# Mutating a minibinder against a bacterial helix-turn-helix regulator

The target was a bacterial helix-turn-helix transcriptional regulator.

Target sequence: MTTNKTVAKGIRDLEDLDAVFEALAHRSRRTILSILLIRGGAMTSRDIADRFSCAWATTSRHLGVLKNAGLVSVELDGREHIYRLNRDRLVTVAGGWIDRFRS

Starting binder, 79 residues: SNDDFDDEDSANRLVSALDEAGVMRVVRVRDAVLRAGGSPEAIREGLAELEAMRREFIAKGLNVARKVAEDLMEILRRA

The two are predicted to dock like this:
């Protein structure tokens, strides 16, 4: 019988899976991830918004969804928020689930 | 009607399917260059393909994809 700690971790893993796939189910968020990938992994929120030609507040909301899913991280460097792509989490969570169906 | 599932995301529907597809084409060029080990020939071929794509994106008004193509071109020129 699994312990309460093991059950709680299992629930969090399923919630992580849901959050990652929900974050990926939006065109703008997938495009943000692709831009971060091409740029070598780090950009300011202003640099990201400049690529979209959309309102800064809307871009910031999408970045928040990606951050809450763990697909990007945020660092404060001076007065700028720097967003970094978390490639390992994307590959582990989404890729790991998909890989179940390869073999 | 409920065509808009998220009213705050309506402005982001302006990232057209063509812009997203264009960005994915740029990613595929990056992947091909990396798969070839970043050889000078792969970089030259990637830059030529990106320049053609950039002109296409300009003609079609795909500003997101154009800017991303220009980003990768700058990176490859420095490589």
């Amino acid at each position: 019988m699994t312990t309460n700690k093991t059950v709680a971790k299992g629930i969090r893993d399923l919630e992580d899976l849901d959050a990652v796939f929900e974050a990926l189910a939006h065109r703008s968020r997938r495009t943000i991830l692709s831009i971060l990938l091409i740029r070598g992994g780090a950009m300011t929120s202003r640099d990201i918004a400049d690529r979209f030609s959309c309102a800064w507040a809307t871009t910031s909301r999408h970045l928040g969804v990606l951050k809450n899913a763990g697909l990007v991280s945020v660092e404060l460097d001076g007065r700028e928020h720097i967003y970094r792509l978390n490639r390992d989490r994307l590959v582990t969570v989404a890729g790991g689930w998909i890989d179940r169906f390869r073999s | 009607s409920n065509d808009d599932f998220d009213d705050e995301d309506s402005a982001n529907r302006l990232v057209s399917a063509l812009d997203e597809a264009g960005v994915m084409r740029v990613v595929r060029v990056r992947d091909a260059v990396l798969r070839a080990g970043g050889s000078p020939e792969a970089i030259r071929e990637g830059l030529a393909e990106l320049e053609a794509m950039r002109r296409e994106f300009i003609a079609k008004g795909l500003n997101v994809a154009r800017k991303v193509a220009e980003d990768l071109m700058e990176i490859l020129r420095r490589a």

All structures and binding effects here were predicted by computer, not measured.

## Helix 1 and the N-terminal loop

The first mutant changed the binder by V26->A, and what followed was a large predicted impairment of binding. The binder's V26, in helix 1, had rested against the target's I38. With alanine there, the complex could not be modelled reliably. The shorter side chain probably left too little hydrophobic surface to cover that isoleucine.

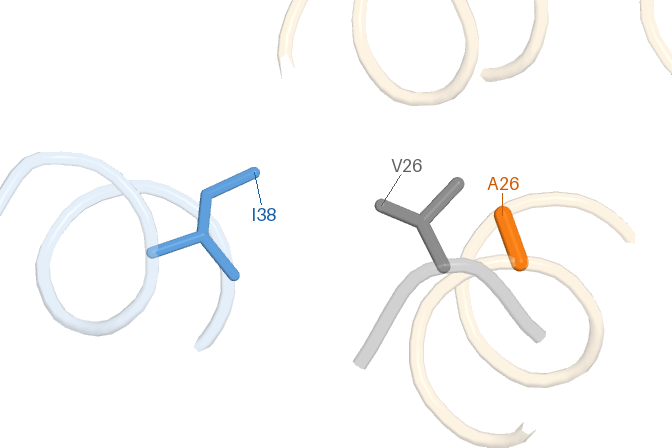
V26->A beside the target's I38, with the old side chain in gray, the new one in orange and target residues in blue. In every panel, a dashed line is a polar contact in that particular model; some don't hold up in repeat predictions, and the text doesn't count them.

With V23->F, predicted binding went sharply down. The binder's V23, also in helix 1, had only grazed the target's T31 and S34, and the mutant found no convincing binding mode. A light contact need not mean spare room, and the rigid ring may have been too large for the gap.

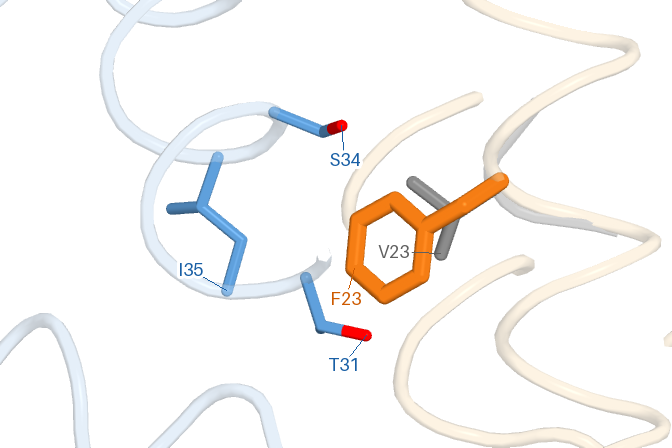
V23->F with the target's T31, S34 and I35.

In terms of predicted binding, R13->A made the binder superior to the running best, and it was carried forward. In the binder's N-terminal loop, R13 had brushed the target's R27, while the alanine brushed the target's S28 instead. Neighboring L14 gained packing against S28, so the benefit may have come from how the loop settled.

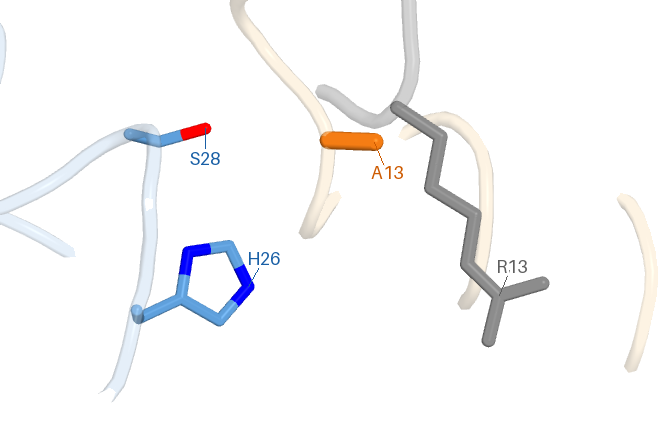
R13->A near the target's H26 and S28.

Basically, A11->R pushed predicted binding downward. Neither residue at this loop position held a steady contact, yet the binder shifted on the target. Its L14 lost the target's S28 and C54, and its V15 stopped packing against the target's R27. The cost appeared to be indirect, paid further along the loop.

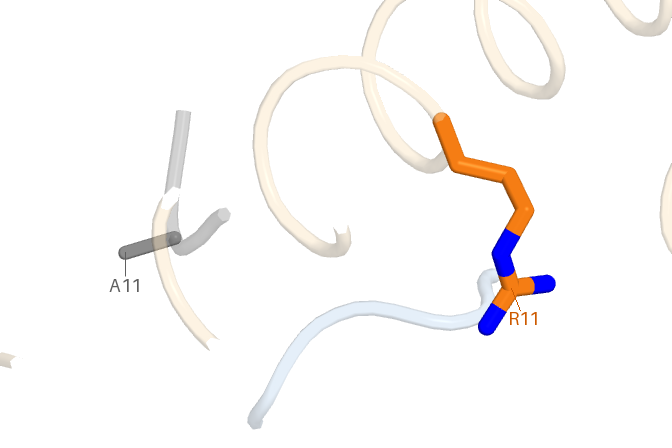
A11->R, with the old binder laid onto the new pose and no target residue close enough to draw.

The binder with R30->D came out as a far weaker predicted hit than the running best, with no trustworthy pose. The binder's R30, in helix 1, had lain against the target's L37 and I38, close to the like charge of the target's R87. Charge alone would have argued for aspartate. But arginine also has a long hydrocarbon stem, and its packing presumably mattered more than the repulsion.

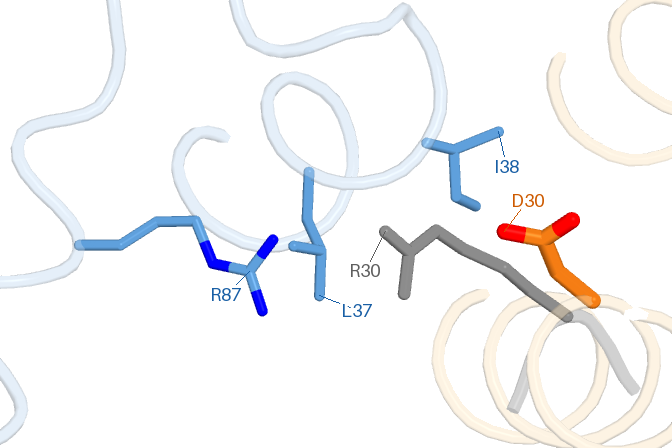
R30->D with the target's L37, I38 and R87.

## Helix 3 and the rest of the binding face

For V15->F, R30->A and D71->E together, the prediction was severely impaired binding. The binder's V15 had made a backbone hydrogen bond to the target's R27 and nestled among R27, S28, T31 and F52. The binder's D71, in helix 3, had lain on the target's R39 and formed a salt bridge with R51. No dependable structure emerged, and the blame could not be divided, although shortening the binder's R30 again removed the stem that covered the target's L37 and I38.

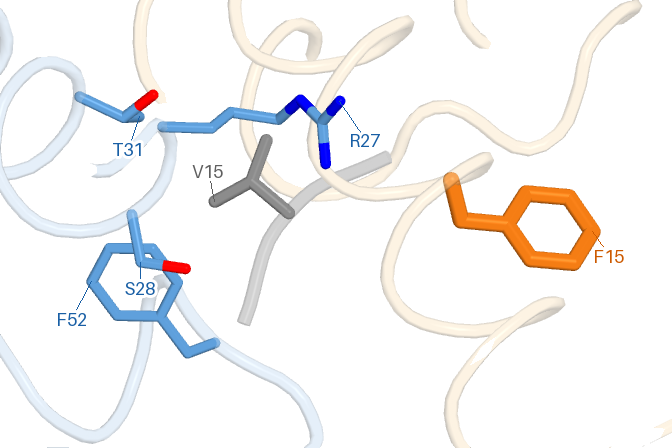
V15->F with the target's R27, S28, T31 and F52, the mutant laid onto the earlier design's pose.

The binder was next changed by L14->M, K67->Q and D71->S, and a large predicted impairment followed. Methionine kept the leucine's packing on the target's S28, F52 and C54, but lost T58, H62 and the backbone hydrogen bond to S28. In helix 3, glutamine still lay on the target's R51 but dropped the lysine's hydrogen bond to the target's D50 backbone. Serine left the target's R39 and traded the salt bridge with R51 for a hydrogen bond. Each position gave something up, so none could be singled out.

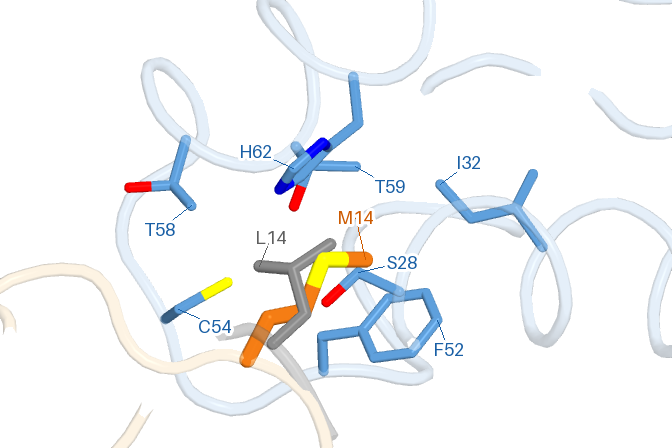
L14->M among the target's S28, I32, F52, C54, T58, T59 and H62.

When I75->V was made, predicted binding went up, and this mutant became the running best. The binder's I75, in helix 3, had packed against the target's I38, which the smaller valine only just reached. The binder's L14 also lost the target's C54, and its V15 lost the target's T31 and F52. These contact changes did not explain the gain.

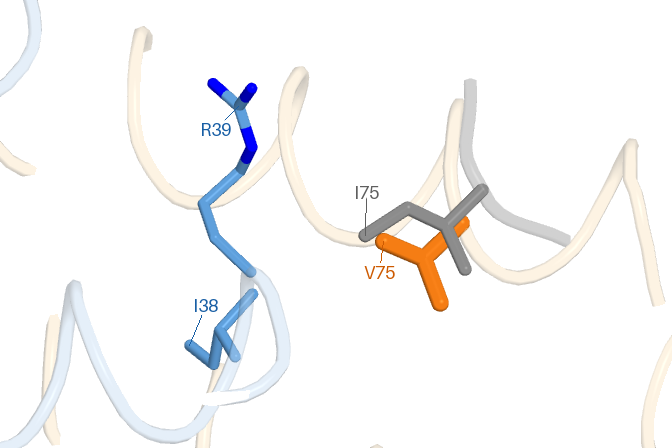
I75->V beside the target's I38 and R39.

## Around the target's R27 and F52

By prediction, A17->K made the binder superior to the running best, and it was kept too. The alanine, in the binder's helix 1, had hardly reached the target's R27, whereas lysine lay against it. Both side chains are positive, so any direct benefit plausibly came from contact between their long stems.

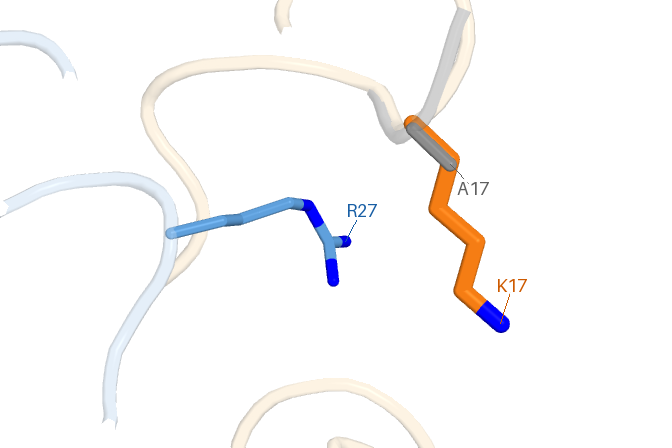
A17->K next to the target's R27.

The combination of S16->A, E20->K and V23->I pushed predicted binding steeply downward and left the pose uncertain. The binder's S16, in the loop, had skimmed the target's R27, and its V23 had packed on the target's T31. The binder's E20, in helix 1, had lain on R27 and formed a salt bridge with the target's R30. Reversing that charge beside arginines was a natural suspect, but added bulk at position 23 could also have contributed.

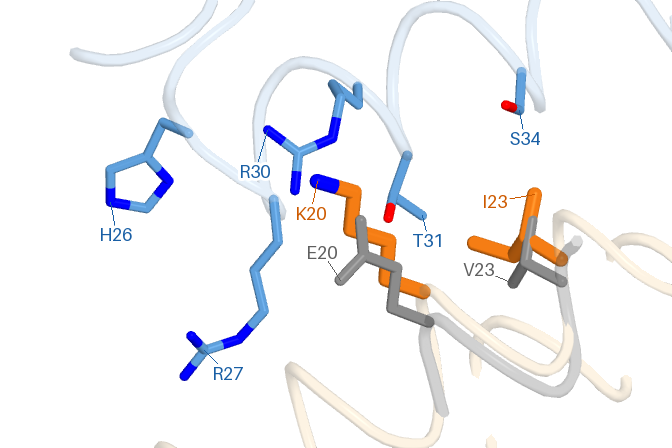
E20->K and V23->I with the target's H26, R27, R30, T31 and S34, the mutant laid onto the earlier design's pose.

The binder with A13->L was a comparable predicted hit to the running best, so the alanine stayed. Leucine packed against the target's R27, where alanine had made glancing contact with R27, S28 and T58. Firmer contact from this loop position brought no evident reward.

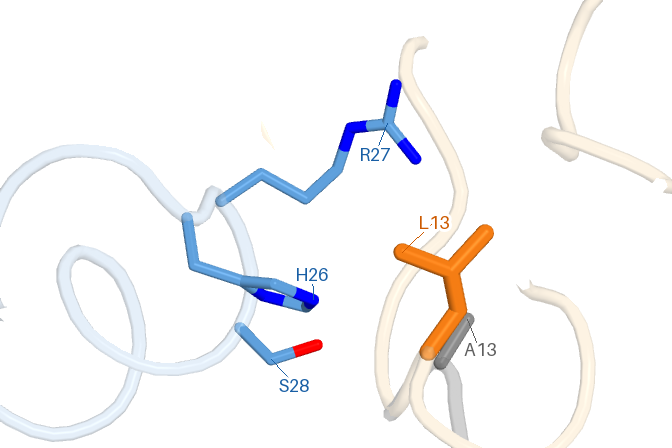
A13->L near the target's H26, R27 and S28.

For V15->H, K17->Y and V64->L, the computed result was impaired binding. Histidine lost the valine's packing and backbone hydrogen bond with the target's R27, while tyrosine stayed on R27. In helix 3, leucine added the target's R51 to the valine's contact with F52. The binder shifted, and its E20 gained the target's S28 and T31, but its N12 and L14 lost their holds on the target's H62 and S28, respectively. The loosened loop may have outweighed the new contacts.

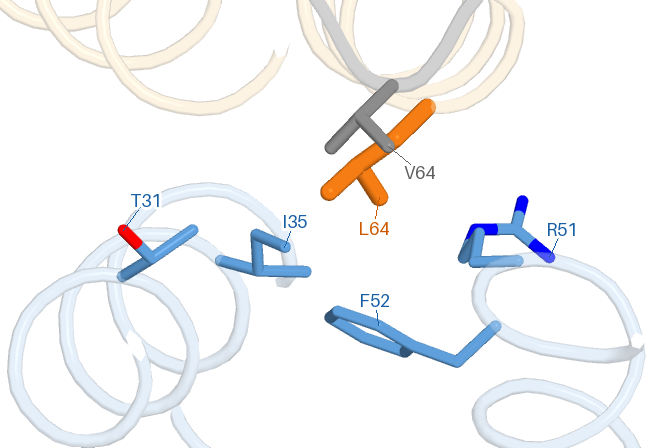
V64->L with the target's T31, I35, R51 and F52.

Changing the binder by A11->L, V27->I and V64->T brought a large predicted impairment. Leucine lost the alanine's faint contact with the target's T58. In helix 1, isoleucine added the target's S34 to the valine's packing on I38. Threonine kept the target's F52, packed on R51 and hydrogen-bonded to its backbone. Again, though, the pose moved and the binder's N12 and L14 let go of the target's H62 and S28. Which mutation drove that was unresolved.

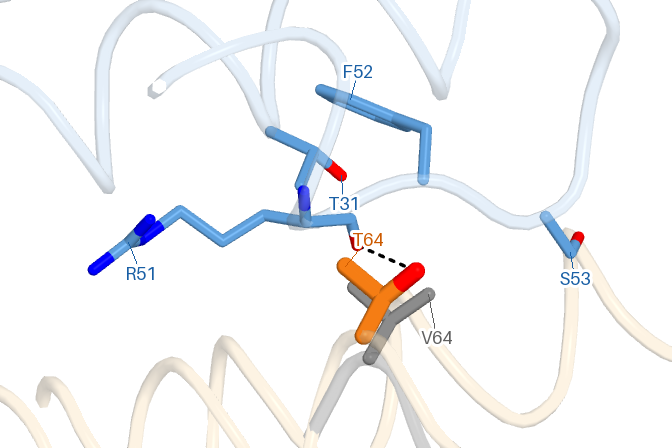
V64->T with the target's T31, R51, F52 and S53.

## The loop and the target's H26, T58 and H62

With A11->P, A13->R and K17->A, predicted binding went up, and all three were carried forward. Neither P11 nor R13 held a steady target contact, and A17 only grazed the target's R27, where lysine had packed. Elsewhere, the binder's F5 settled onto the target's R61 and H62, and its D6 gained a backbone hydrogen bond to the target's H26. Meanwhile, its N12 and L14 lost their backbone hydrogen bonds to the target's H62 and S28, and L14 left the target's T59.

Proline restricts the backbone and might have favored this new loop arrangement, but it was never tested alone. The other two mutations undid earlier gains, suggesting that the value of a loop residue depended on its neighbors.

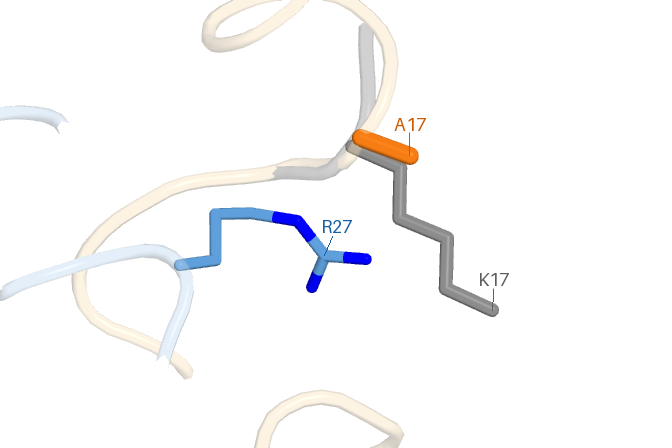
K17->A next to the target's R27.

In predicted binding, F5->M made the binder inferior to the running best. The ring had packed against the target's T58, R61 and H62, while methionine found no lasting contact. The binder's D6 also lost contacts with the target's H26, S28 and T58, and its R13 came near the like-charged target R27. Although the binder's L14 regained its S28 hydrogen bond and T59 packing, a flexible chain seemed a poor substitute for a flat aromatic anchor.

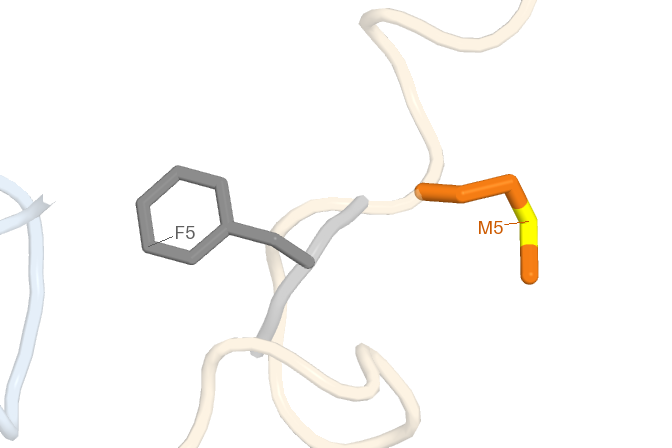
F5->M, with the old binder laid onto the new pose and no target residue within drawing range.

V15->D pushed predicted binding far downward. Valine had sat among the target's R27, S28, T31 and F52, but aspartate made no steady contact. The binder moved, its F5 left the target's H62, and its D6 left the target's H26 and S28. Even with an arginine nearby, this site apparently preferred a compact hydrophobic group, consistent with the mutants carrying phenylalanine or histidine there.

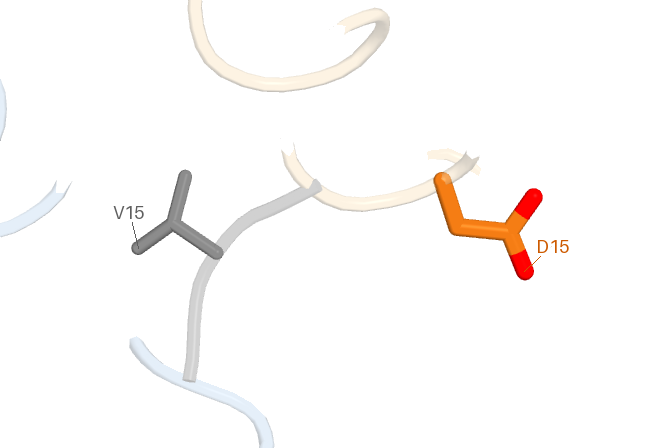
V15->D, with the old binder laid onto the new pose and no target residue near enough to show.

The binder with E8->Y was a weaker predicted hit than the running best. The loop's glutamate had packed on the target's H26 and R27 and hydrogen-bonded with R27, while tyrosine held no stable contact. The binder's L14 and V23 picked up the target's H62 and T31, respectively, but its F5 lost the target's R61 and H62, and its D6 lost the backbone bond to H26. The glutamate likely helped pin down this whole stretch.

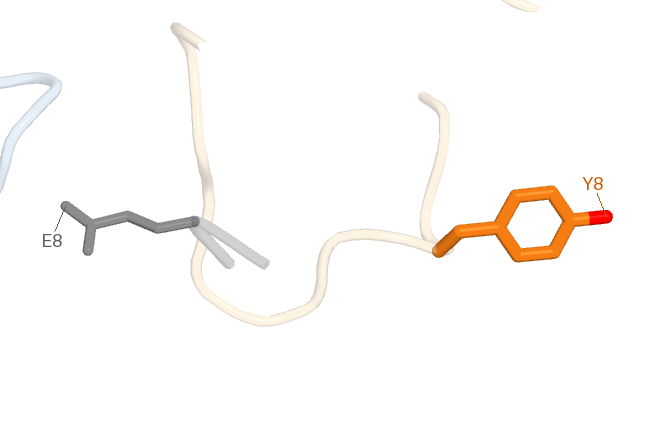
E8->Y, with the old binder laid onto the new pose and no target residue close enough to appear.

For L14->Y, E20->I and D71->I, the prediction was severely impaired binding, with no credible pose. The binder's L14 had packed on the target's S28, F52 and T58. Its E20 had formed salt bridges with the target's R27 and R30, and its D71 with the target's R39 and R51. Isoleucine could replace neither charge, and tyrosine may have crowded the leucine's site, but these effects could not be separated.

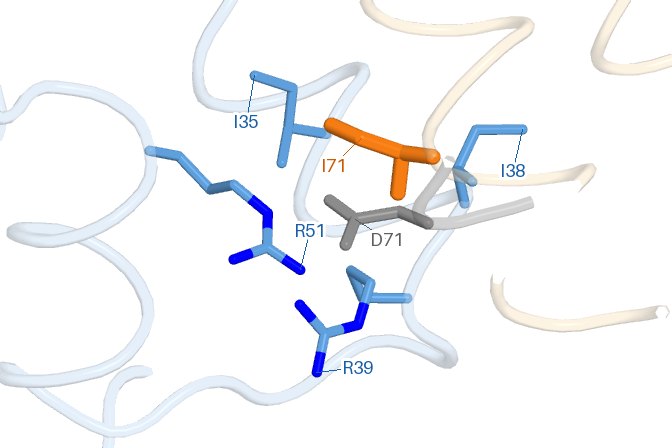
D71->I with the target's I35, I38, R39 and R51.

## What this target wants

The best design overall was the running best left by A11->P, A13->R and K17->A. It had a confidently modelled interface and was predicted to bind far better than the start. With positions 13 and 17 restored, it differed from the start only by A11->P and I75->V.

Final binder: SNDDFDDEDSPNRLVSALDEAGVMRVVRVRDAVLRAGGSPEAIREGLAELEAMRREFIAKGLNVARKVAEDLMEVLRRA

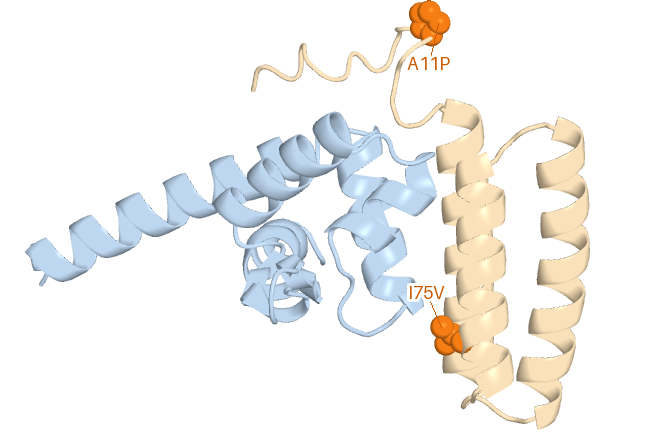
The final complex, with the target in pale blue, the binder in pale orange and side chains that differ from the start as orange spheres.

The predictions favored hydrophobic cover for the target's I35, L37 and I38, supplied by the binder's V26, V27, V68, L72 and the stem of R30. Shortening V26, making R30 an aspartate or putting a ring at V23 was strongly disfavored, while position 75 did better with valine than isoleucine.

They also favored a well-seated binder loop: aromatic F5 on the target's T58, R61 and H62, hydrogen bonds from D6 and E8 around the target's H26 and R27, and aliphatic L14 and V15 against the target's S28 and F52. Replacing F5, E8 or V15 alone lowered predicted binding, as did arginine at position 11.

Finally, the favored designs kept the binder's acidic E20 facing the target's R27 and R30, and its D71 facing the target's R39 and R51, though these were only ever mutated alongside other residues. The thing to avoid, by these predictions, was gaining a local contact while unseating the loop.